# A minibinder on the helix and strand surface of HypA

The surface covered in this study belonged to the hydrogenase maturation factor HypA from Candidatus Scatomorpha. It comprised one face of a helix near the N-terminus, neighbouring β-strands and the C-terminal tail. Every structure and binding outcome described here came from computational prediction rather than measurement.

Target sequence: MHELSVVYPIVQMAARLARDNGIERVTCVRLAVGEIHDLVDEYVFKYYDRFSKGTPLEGSRLKMRRIPIVYRCSDCGNEMVFDHFSFAGAETACTACGSARTDMVSGRELQIEGIEYLAPNQSREEPAASEDEGGGPQ

Starting binder, 79 residues: SEKFLTIKESMKNLKKRYKRNKKYFKKKPGSKAQKRRRKAALKKAKKLTKQTIKALKAGDQEKGFRLRAELRRTYKSVQ

Co-folded model of the target and the binder:
């Protein structure tokens, strides 16, 4: 499944990012997603929740920012913008000069922009002390 | 309150981690062989930190996160 092969590495990378930075509770992962990927939200969120179990990401939201497909003509500099609807079956020859020398300059992104998290000791002060706030190699 | 960790901030944290671990391993007691292994691991960790930051700045997140994992293993190998 296309969504499975996209989501699994994203969860692995976000979980690594959290662990490397001492983050125990992630609340949201922000992802930039190019329109070329044609991802079905229902399947993306299903796989995200499944793969997040047992990681710092468990129970977190995935927020996707969609990036349009853009082709740029190397002959005249014209840019042609598509979403997933308008790109299906579209010709990519330049609409201004007719050149076939066009390249996709955006729309392929699959990038973690960052993670939102709860810092340790978010609750009111309690009798139990925090166990580790940093230190040794981890 | 919620906080936000960007990829850029995470790169600064990698540099801070190296500085902290260098200090930690230099003062840790051990045999001559253990101290030699720690010195070699710190040399490798310095190189991996630079390589990780380079990959992340270039937008190659899969390479950058793979190098992060190797960096973690390098520190753990001499813990």
């Amino acid at each position: 499944m296309h969504e499975l092969s996209v989501v699994y590495p994203i969860v692995q990378m976000a979980a690594r990012l959290a662990r490397d930075n001492g983050i125990e509770r992630v609340t949201c992962v922000r992802l930039a997603v190019g329109e070329i990927h044609d991802l079905v939200d229902e399947y993306v969120f299903k796989y995200y929740d499944r793969f997040s179990k047992g990681t710092p990401l468990e129970g977190s939201r995935l927020k996707m920012r969609r990036i349009p497909i853009v082709y740029r003509c190397s002959d005249c500099g014209n840019e042609m913008v598509f979403d997933h609807f308008s790109f299906a079956g579209a010709e990519t020859a330049c609409t201004a000069c007719g050149s076939a020398r066009t390249d996709m300059v955006s729309g392929r992104e699959l990038q973690i922009e960052g993670i939102e998290y709860l810092a340790p000791n978010q609750s009111r002060e309690e009798p139990a002390a925090s166990e580790d706030e940093g230190g040794g190699p981890q | 309150s919620e906080k936000f960790l960007t990829i850029k901030e995470s790169m600064k944290n990698l540099k801070k981690r190296y500085k902290r671990n260098k200090k930690y391993f230099k003062k840790k007691p051990g045999s001559k062989a253990q101290k030699r292994r720690r010195k070699a691991a710190l040399k490798k960790a310095k190189k991996l930190t630079k390589q990780t930051i380079k990959a992340l700045k270039a937008g190659d997140q899969e390479k950058g996160f793979r190098l992060r994992a190797e960096l973690r293993r390098t520190y753990k190998s001499v813990q």

The binder's short strand paired with target Ile115 and Tyr117, its third helix lay against the target helix, and its first helix reached the tail. Each step was compared with the reference, the best design up to that point. Residues belong to the binder unless assigned to the target.

## Step 1: Arg68Ala/Ala69Ser

The Arg68Ala/Ala69Ser variant was expected to bind more tightly than the starting design, and it became the reference. Both positions lay in the third helix. Ala68 gave up arginine's salt bridge with target Asp20, while Ser69 turned a packing contact with target Arg16 into a hydrogen bond. Removing a positive charge near that arginine may have helped, although neither replacement was tested alone.

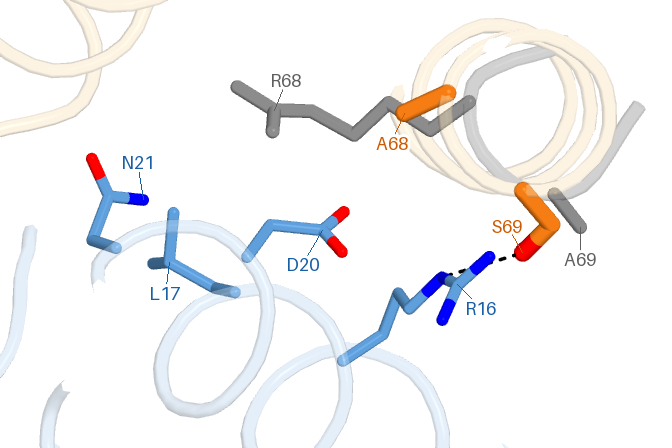
Arg68Ala/Ala69Ser beside target Arg16 and Asp20, with old side chains gray, new ones orange and target residues blue. The close-ups each come from a single predicted structure, whose polar contacts are dashed; the description keeps to bonds found in a majority of the models.

## Step 2: Ser1Leu/Leu5Val/Ser69Thr

For Ser1Leu/Leu5Val/Ser69Thr, the prediction was greatly reduced binding, so the reference stood. In the strand, Leu1 gained a backbone hydrogen bond with target Ala119, but the shorter Val5 no longer reached target Leu17, Asn21 and Ile23. Thr69 kept the bond to target Arg16. Lost nonpolar packing at position 5 was a plausible cause.

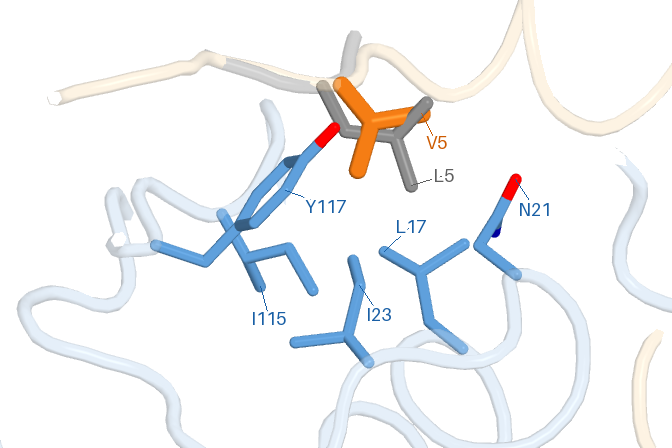
Leu5Val among target Leu17, Asn21, Ile23, Ile115 and Tyr117.

## Step 3: Phe4Tyr/Gln61Phe/Gly64Ala

Swapped into the reference, Phe4Tyr/Gln61Phe/Gly64Ala boosted predicted binding, and all three were carried forward. Tyr4 covered the same strand surface as phenylalanine, including target Arg30 and Glu116. In the third helix, Gln61 had hydrogen-bonded to target Gln111 and Ile112. Phe61 instead spread across target Pro9, Ile10, Met13, Leu110, Gln111 and Ile112, a largely hydrophobic patch suited to a ring. Ala64 and the unchanged Leu56 gained contact with target Met13, and Ile7 formed a backbone bond with target Glu113.

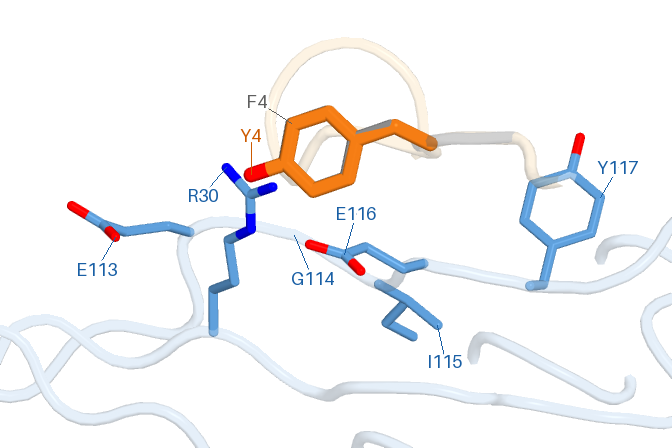
Phe4Tyr beside target Arg30 and the strand from Glu113 to Tyr117.

## Step 4: Leu56Ala/Gly59Tyr

The Leu56Ala/Gly59Tyr variant was expected to bind far more weakly and was discarded. It could not be placed reliably on the target. Leu56, in the second helix, had rested against target Met13, and Gly59 had occupied a loop near target Leu110 and Gln111. Shortening the first may have removed support, while enlarging the second may have strained the loop.

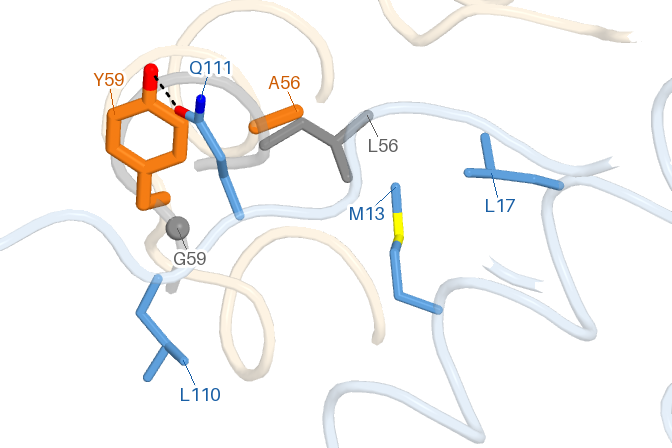
Leu56Ala/Gly59Tyr near target Met13, Leu110 and Gln111.

## Step 5: Thr6Ser/Phe61Val/Gln79Asp

With Thr6Ser/Phe61Val/Gln79Asp, predicted binding fell sharply, and the reference stayed. No dependable arrangement emerged. Thr6 had only grazed the target, but valine was probably too short for the patch under Phe61. Asp79 also put a charge where the terminal glutamine had met target Pro137.

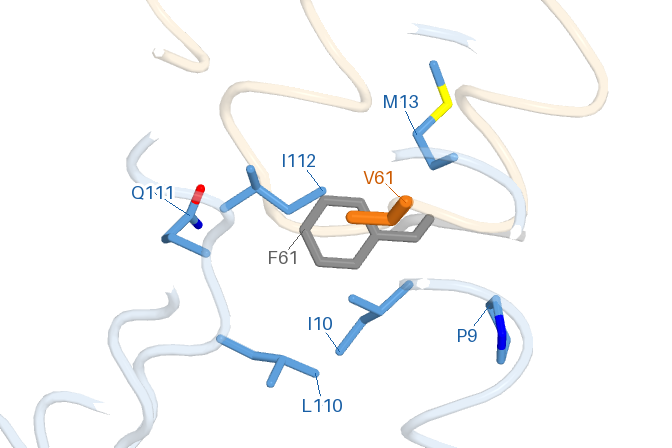
Phe61Val superimposed on the reference complex, near target Ile10, Met13 and Ile112.

## Step 6: Tyr4Asp/Gln79Arg

Introducing Tyr4Asp/Gln79Arg severely impaired modelled binding, and the pair was dropped. Asp4 formed a salt bridge with target Arg30 but lost the ring's broad contact with the strand. Arg79 left target Pro137 and hydrogen-bonded to the backbone of target Glu133. These exposed polar bonds apparently did not repay the lost packing.

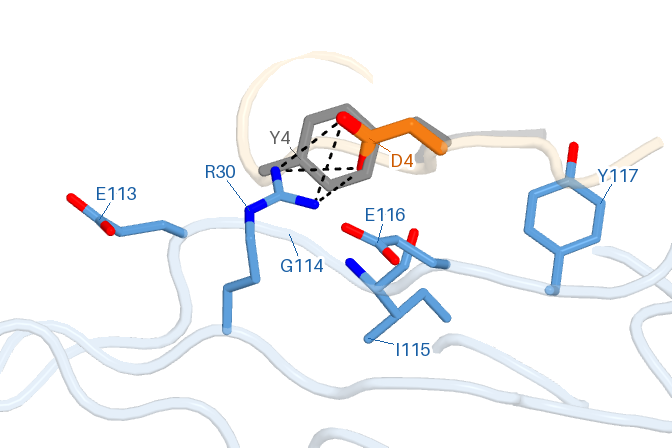
Tyr4Asp beside target Arg30 and Glu116.

## Step 7: Lys3Val/Leu5Thr/Ile7Tyr

The Lys3Val/Leu5Thr/Ile7Tyr variant was expected to bind much less tightly and was not kept. Its position on the target was uncertain. All three original residues had made backbone bonds along the target strand. Threonine offered less nonpolar surface than Leu5 toward target Ile23 and Tyr117, and Tyr7 may have crowded target Ile112.

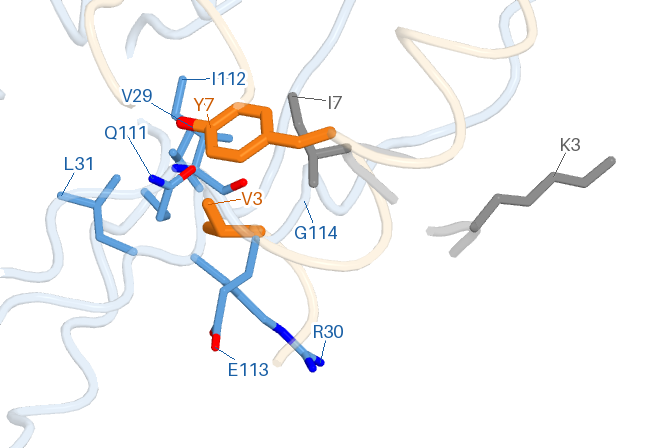
Lys3Val/Ile7Tyr superimposed on the reference complex, with target Arg30, Ile112 and Glu113.

## Step 8: Thr6Ser/Ile7Thr

For Thr6Ser/Ile7Thr, the prediction was essentially unchanged binding, and the reference was retained. Ser6 remained peripheral. At the start of the first helix, Thr7 preserved the main-chain pairing and exchanged isoleucine's packing for hydrogen bonds to the backbone of target Ile112 and Glu113, apparently an even trade. This tolerance made Thr6Ser an unlikely cause of the loss in step 5.

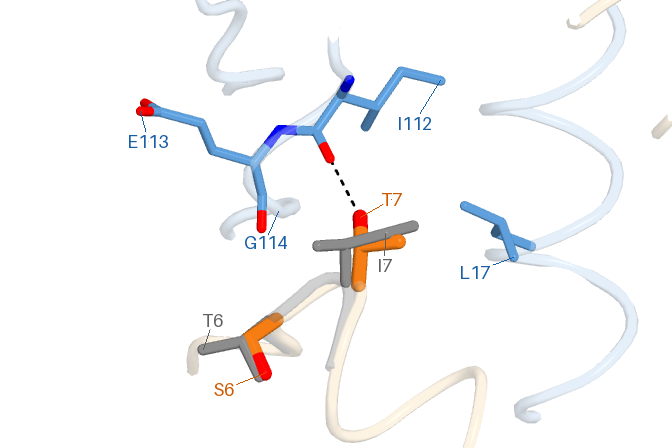
Thr6Ser/Ile7Thr beside target Ile112, Glu113 and Gly114.

## Step 9: Tyr4Gln/Arg72Gln

Placed in the reference, Tyr4Gln/Arg72Gln weakened predicted binding and was set aside. Gln72 removed a positive charge from the third helix near target Arg16, which should have eased repulsion. Gln4, however, only skimmed the strand that tyrosine had covered, again suggesting the value of a ring there.

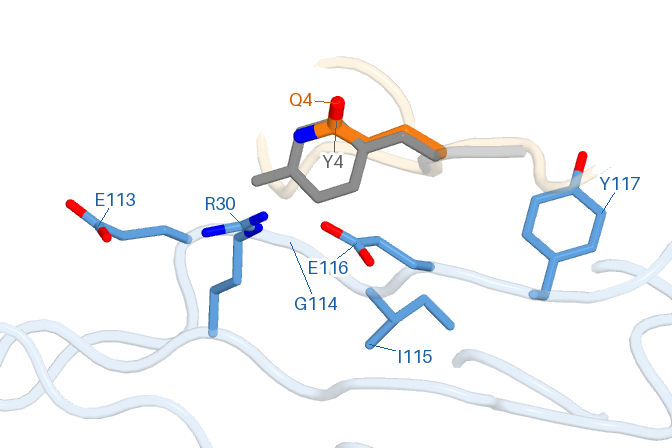
Tyr4Gln near target Arg30, Ile115 and Glu116.

## Step 10: Phe61Tyr/Ala64Leu

The Phe61Tyr/Ala64Leu variant was expected to bind far more weakly, leaving the reference in place. No trustworthy complex was obtained. Both replacements added bulk beside target Met13. The tyrosine hydroxyl may have been buried without a partner, or leucine may have overfilled the space that alanine fitted.

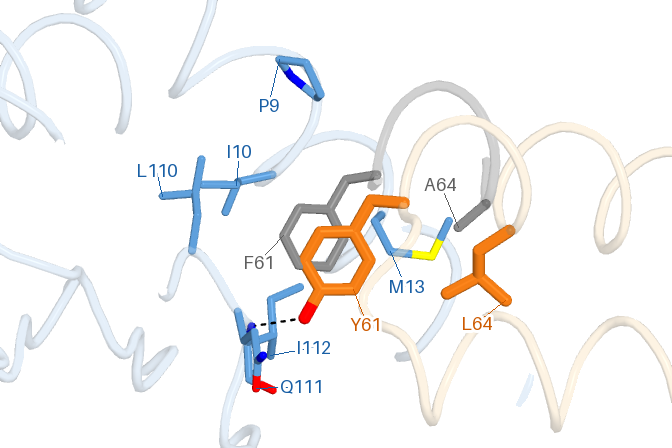
Phe61Tyr/Ala64Leu near target Pro9, Ile10 and Met13.

## Step 11: Glu2Lys/Lys3Phe/Phe61Leu

With Glu2Lys/Lys3Phe/Phe61Leu, predicted binding stayed about level, and the set was not adopted. Lys2 lost the hydrogen bond to target Thr27 but removed a like charge near target Glu116. Phe3 kept lysine's contacts with target Tyr117 and Ala119. Leu61 still reached target Pro9, Ile10, Met13 and Ile112, so an aliphatic side chain could evidently serve in this combination.

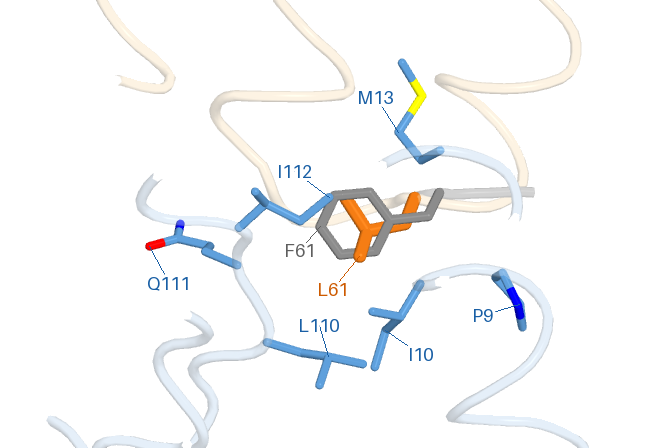
Phe61Leu against target Pro9, Ile10, Met13 and Ile112.

## Step 12: Tyr4Phe/Pro29Lys/Phe61Gln

Substituted into the reference, Tyr4Phe/Pro29Lys/Phe61Gln reduced modelled binding and was rejected. Phe4 kept tyrosine's contacts, and loop position 29 had no lasting contact before or after. Gln61 recovered its hydrogen bonds but withdrew from target Pro9, Ile10, Met13 and Leu110. This pointed to hydrophobic coverage at position 61 as a likely contributor in step 3.

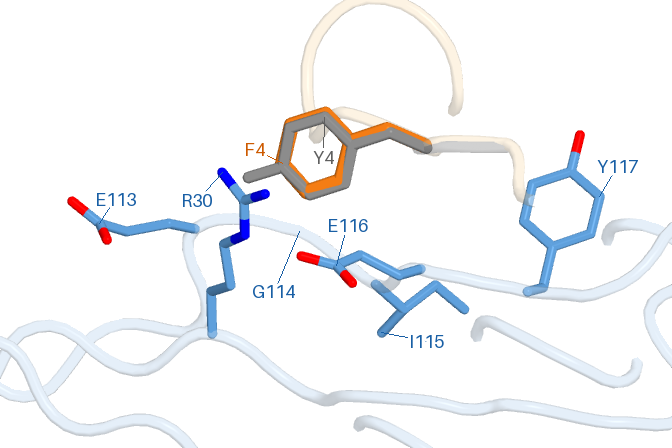
Tyr4Phe beside target Arg30, Gly114, Ile115 and Glu116.

## Step 13: Leu5Thr/Thr6Tyr/Tyr75Trp

The Leu5Thr/Thr6Tyr/Tyr75Trp variant was expected to bind much more weakly and went no further. Its placement was unresolved. Thr6 and the third helix's Tyr75 had made only glancing contacts, so suspicion fell again on shortening Leu5, though either larger ring could have interfered.

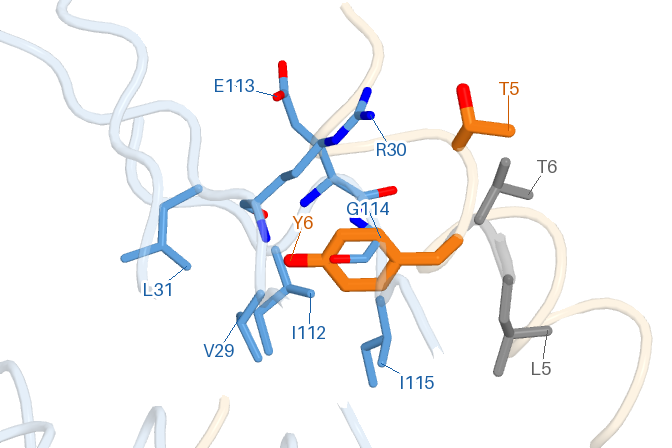
Leu5Thr/Thr6Tyr superimposed on the reference complex, near target Glu113, Gly114 and Ile115.

## Step 14: Glu2Met/Ser69Ala/Gln79Ala

For Glu2Met/Ser69Ala/Gln79Ala, the prediction was a large loss of binding, and the reference held. Met2 lay against target Thr27 and Leu118 without glutamate's hydrogen bond, and Ala79 largely lost target Pro137. Ser69 had already ceased to contact the target steadily, and alanine did no more. These modest changes did not explain the size of the loss.

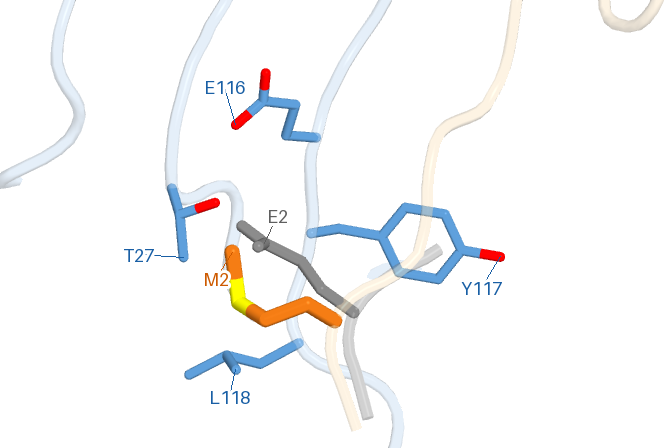
Glu2Met beside target Thr27, Glu116 and Leu118.

## Step 15: Leu56Ala/Phe61Leu/Gln79Glu

Brought into the reference, Leu56Ala/Phe61Leu/Gln79Glu strongly impaired predicted binding and was not retained. Ala56 scarcely reached target Met13, Leu61 held only target Ile10, and Glu79 drew back from target Pro137. The neighbouring Phe65 lost target Met13 and Arg16. Because Leu61 had been tolerated in step 11, shrinking two members of this hydrophobic cluster together may have loosened it.

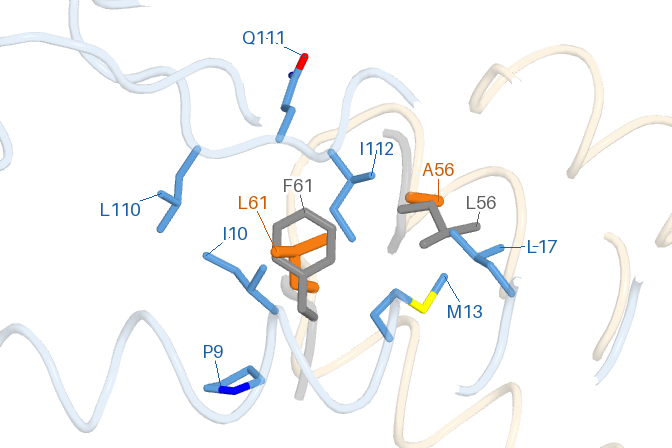
Leu56Ala/Phe61Leu near target Ile10, Met13 and Ile112.

## Step 16: Ser1Tyr/Leu5Phe

The Ser1Tyr/Leu5Phe variant was expected to bind far less tightly, so the reference remained. No binding geometry could be assigned with confidence. Ser1 had been marginal, whereas Leu5 had nestled against target Asn21, Ile23 and Tyr117. That site may have fitted a ring as poorly as it fitted shorter side chains.

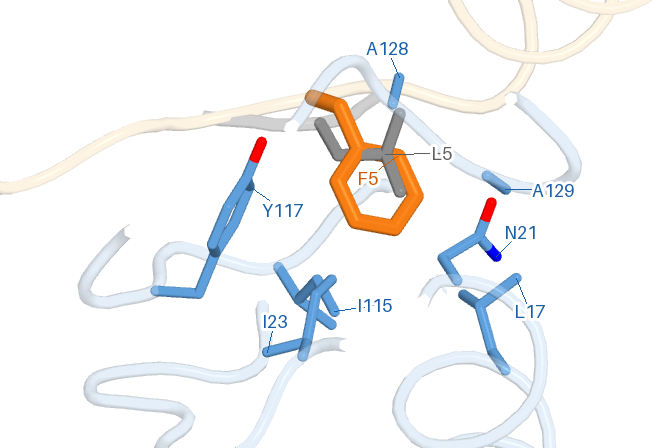
Leu5Phe among target Leu17, Asn21, Ile23 and Tyr117.

## Step 17: Lys3Glu/Gly59Arg/Ala64Met

With Lys3Glu/Gly59Arg/Ala64Met, predicted binding dropped steeply, and the set was discarded. The complex was again poorly defined. Glu3 reversed the charge beside target Tyr117, while Arg59 and Met64 enlarged small residues near target Gln111 and Met13, respectively. Crowding was plausible, as in steps 4 and 10.

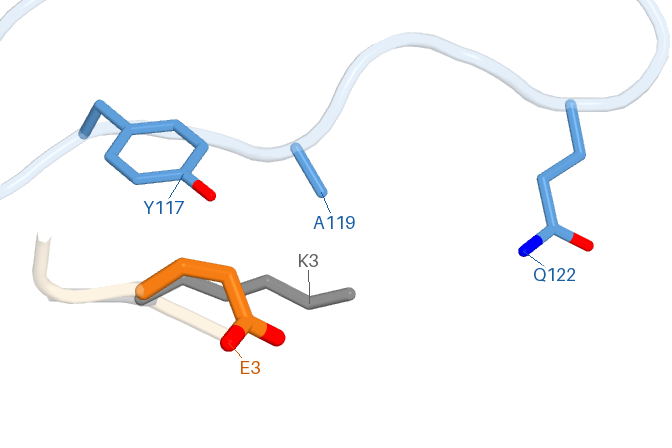
Lys3Glu near target Tyr117, Ala119 and Gln122.

## The final design

The best design was the step 3 variant, carrying Phe4Tyr/Gln61Phe/Gly64Ala/Arg68Ala/Ala69Ser. It was predicted to bind far better than the starting design, through a confidently modelled interface.

Final binder: SEKYLTIKESMKNLKKRYKRNKKYFKKKPGSKAQKRRRKAALKKAKKLTKQTIKALKAGDFEKAFRLASELRRTYKSVQ

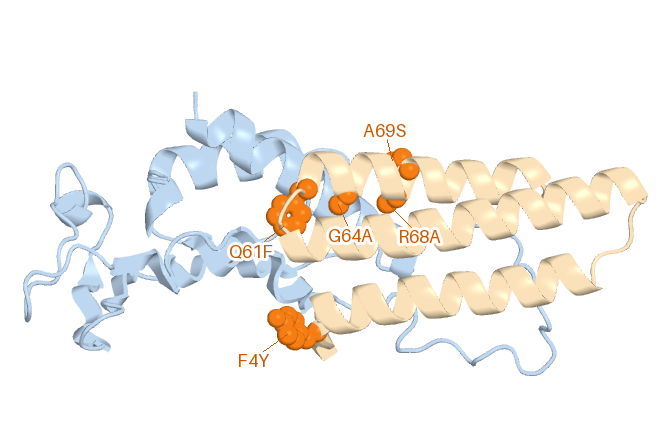
The final complex, with the target pale blue, the binder pale orange and side chains differing from the start as orange spheres.

## What the predictions favored

Because replacements always came in groups, these preferences remained inferences. Along the target strand, the predictions favored backbone pairing through positions 3, 5 and 7, an aromatic ring at 4 and leucine at 5. Positions 2, 3, 6 and 7 tolerated some variation.

Around target Met13, they favored a hydrophobic cluster of Leu56, Phe65 and phenylalanine, or possibly leucine, at 61, with small residues at 59 and 64. Ala68 with Ser69 was preferred near target Arg16, and Gln79 was best left against target Pro137, since every variant altering it fared much worse.

The changes to avoid were resizing Leu5, shortening Leu56, enlarging Gly59 or Ala64, and trading broad packing at positions 4 and 61 for polar contacts.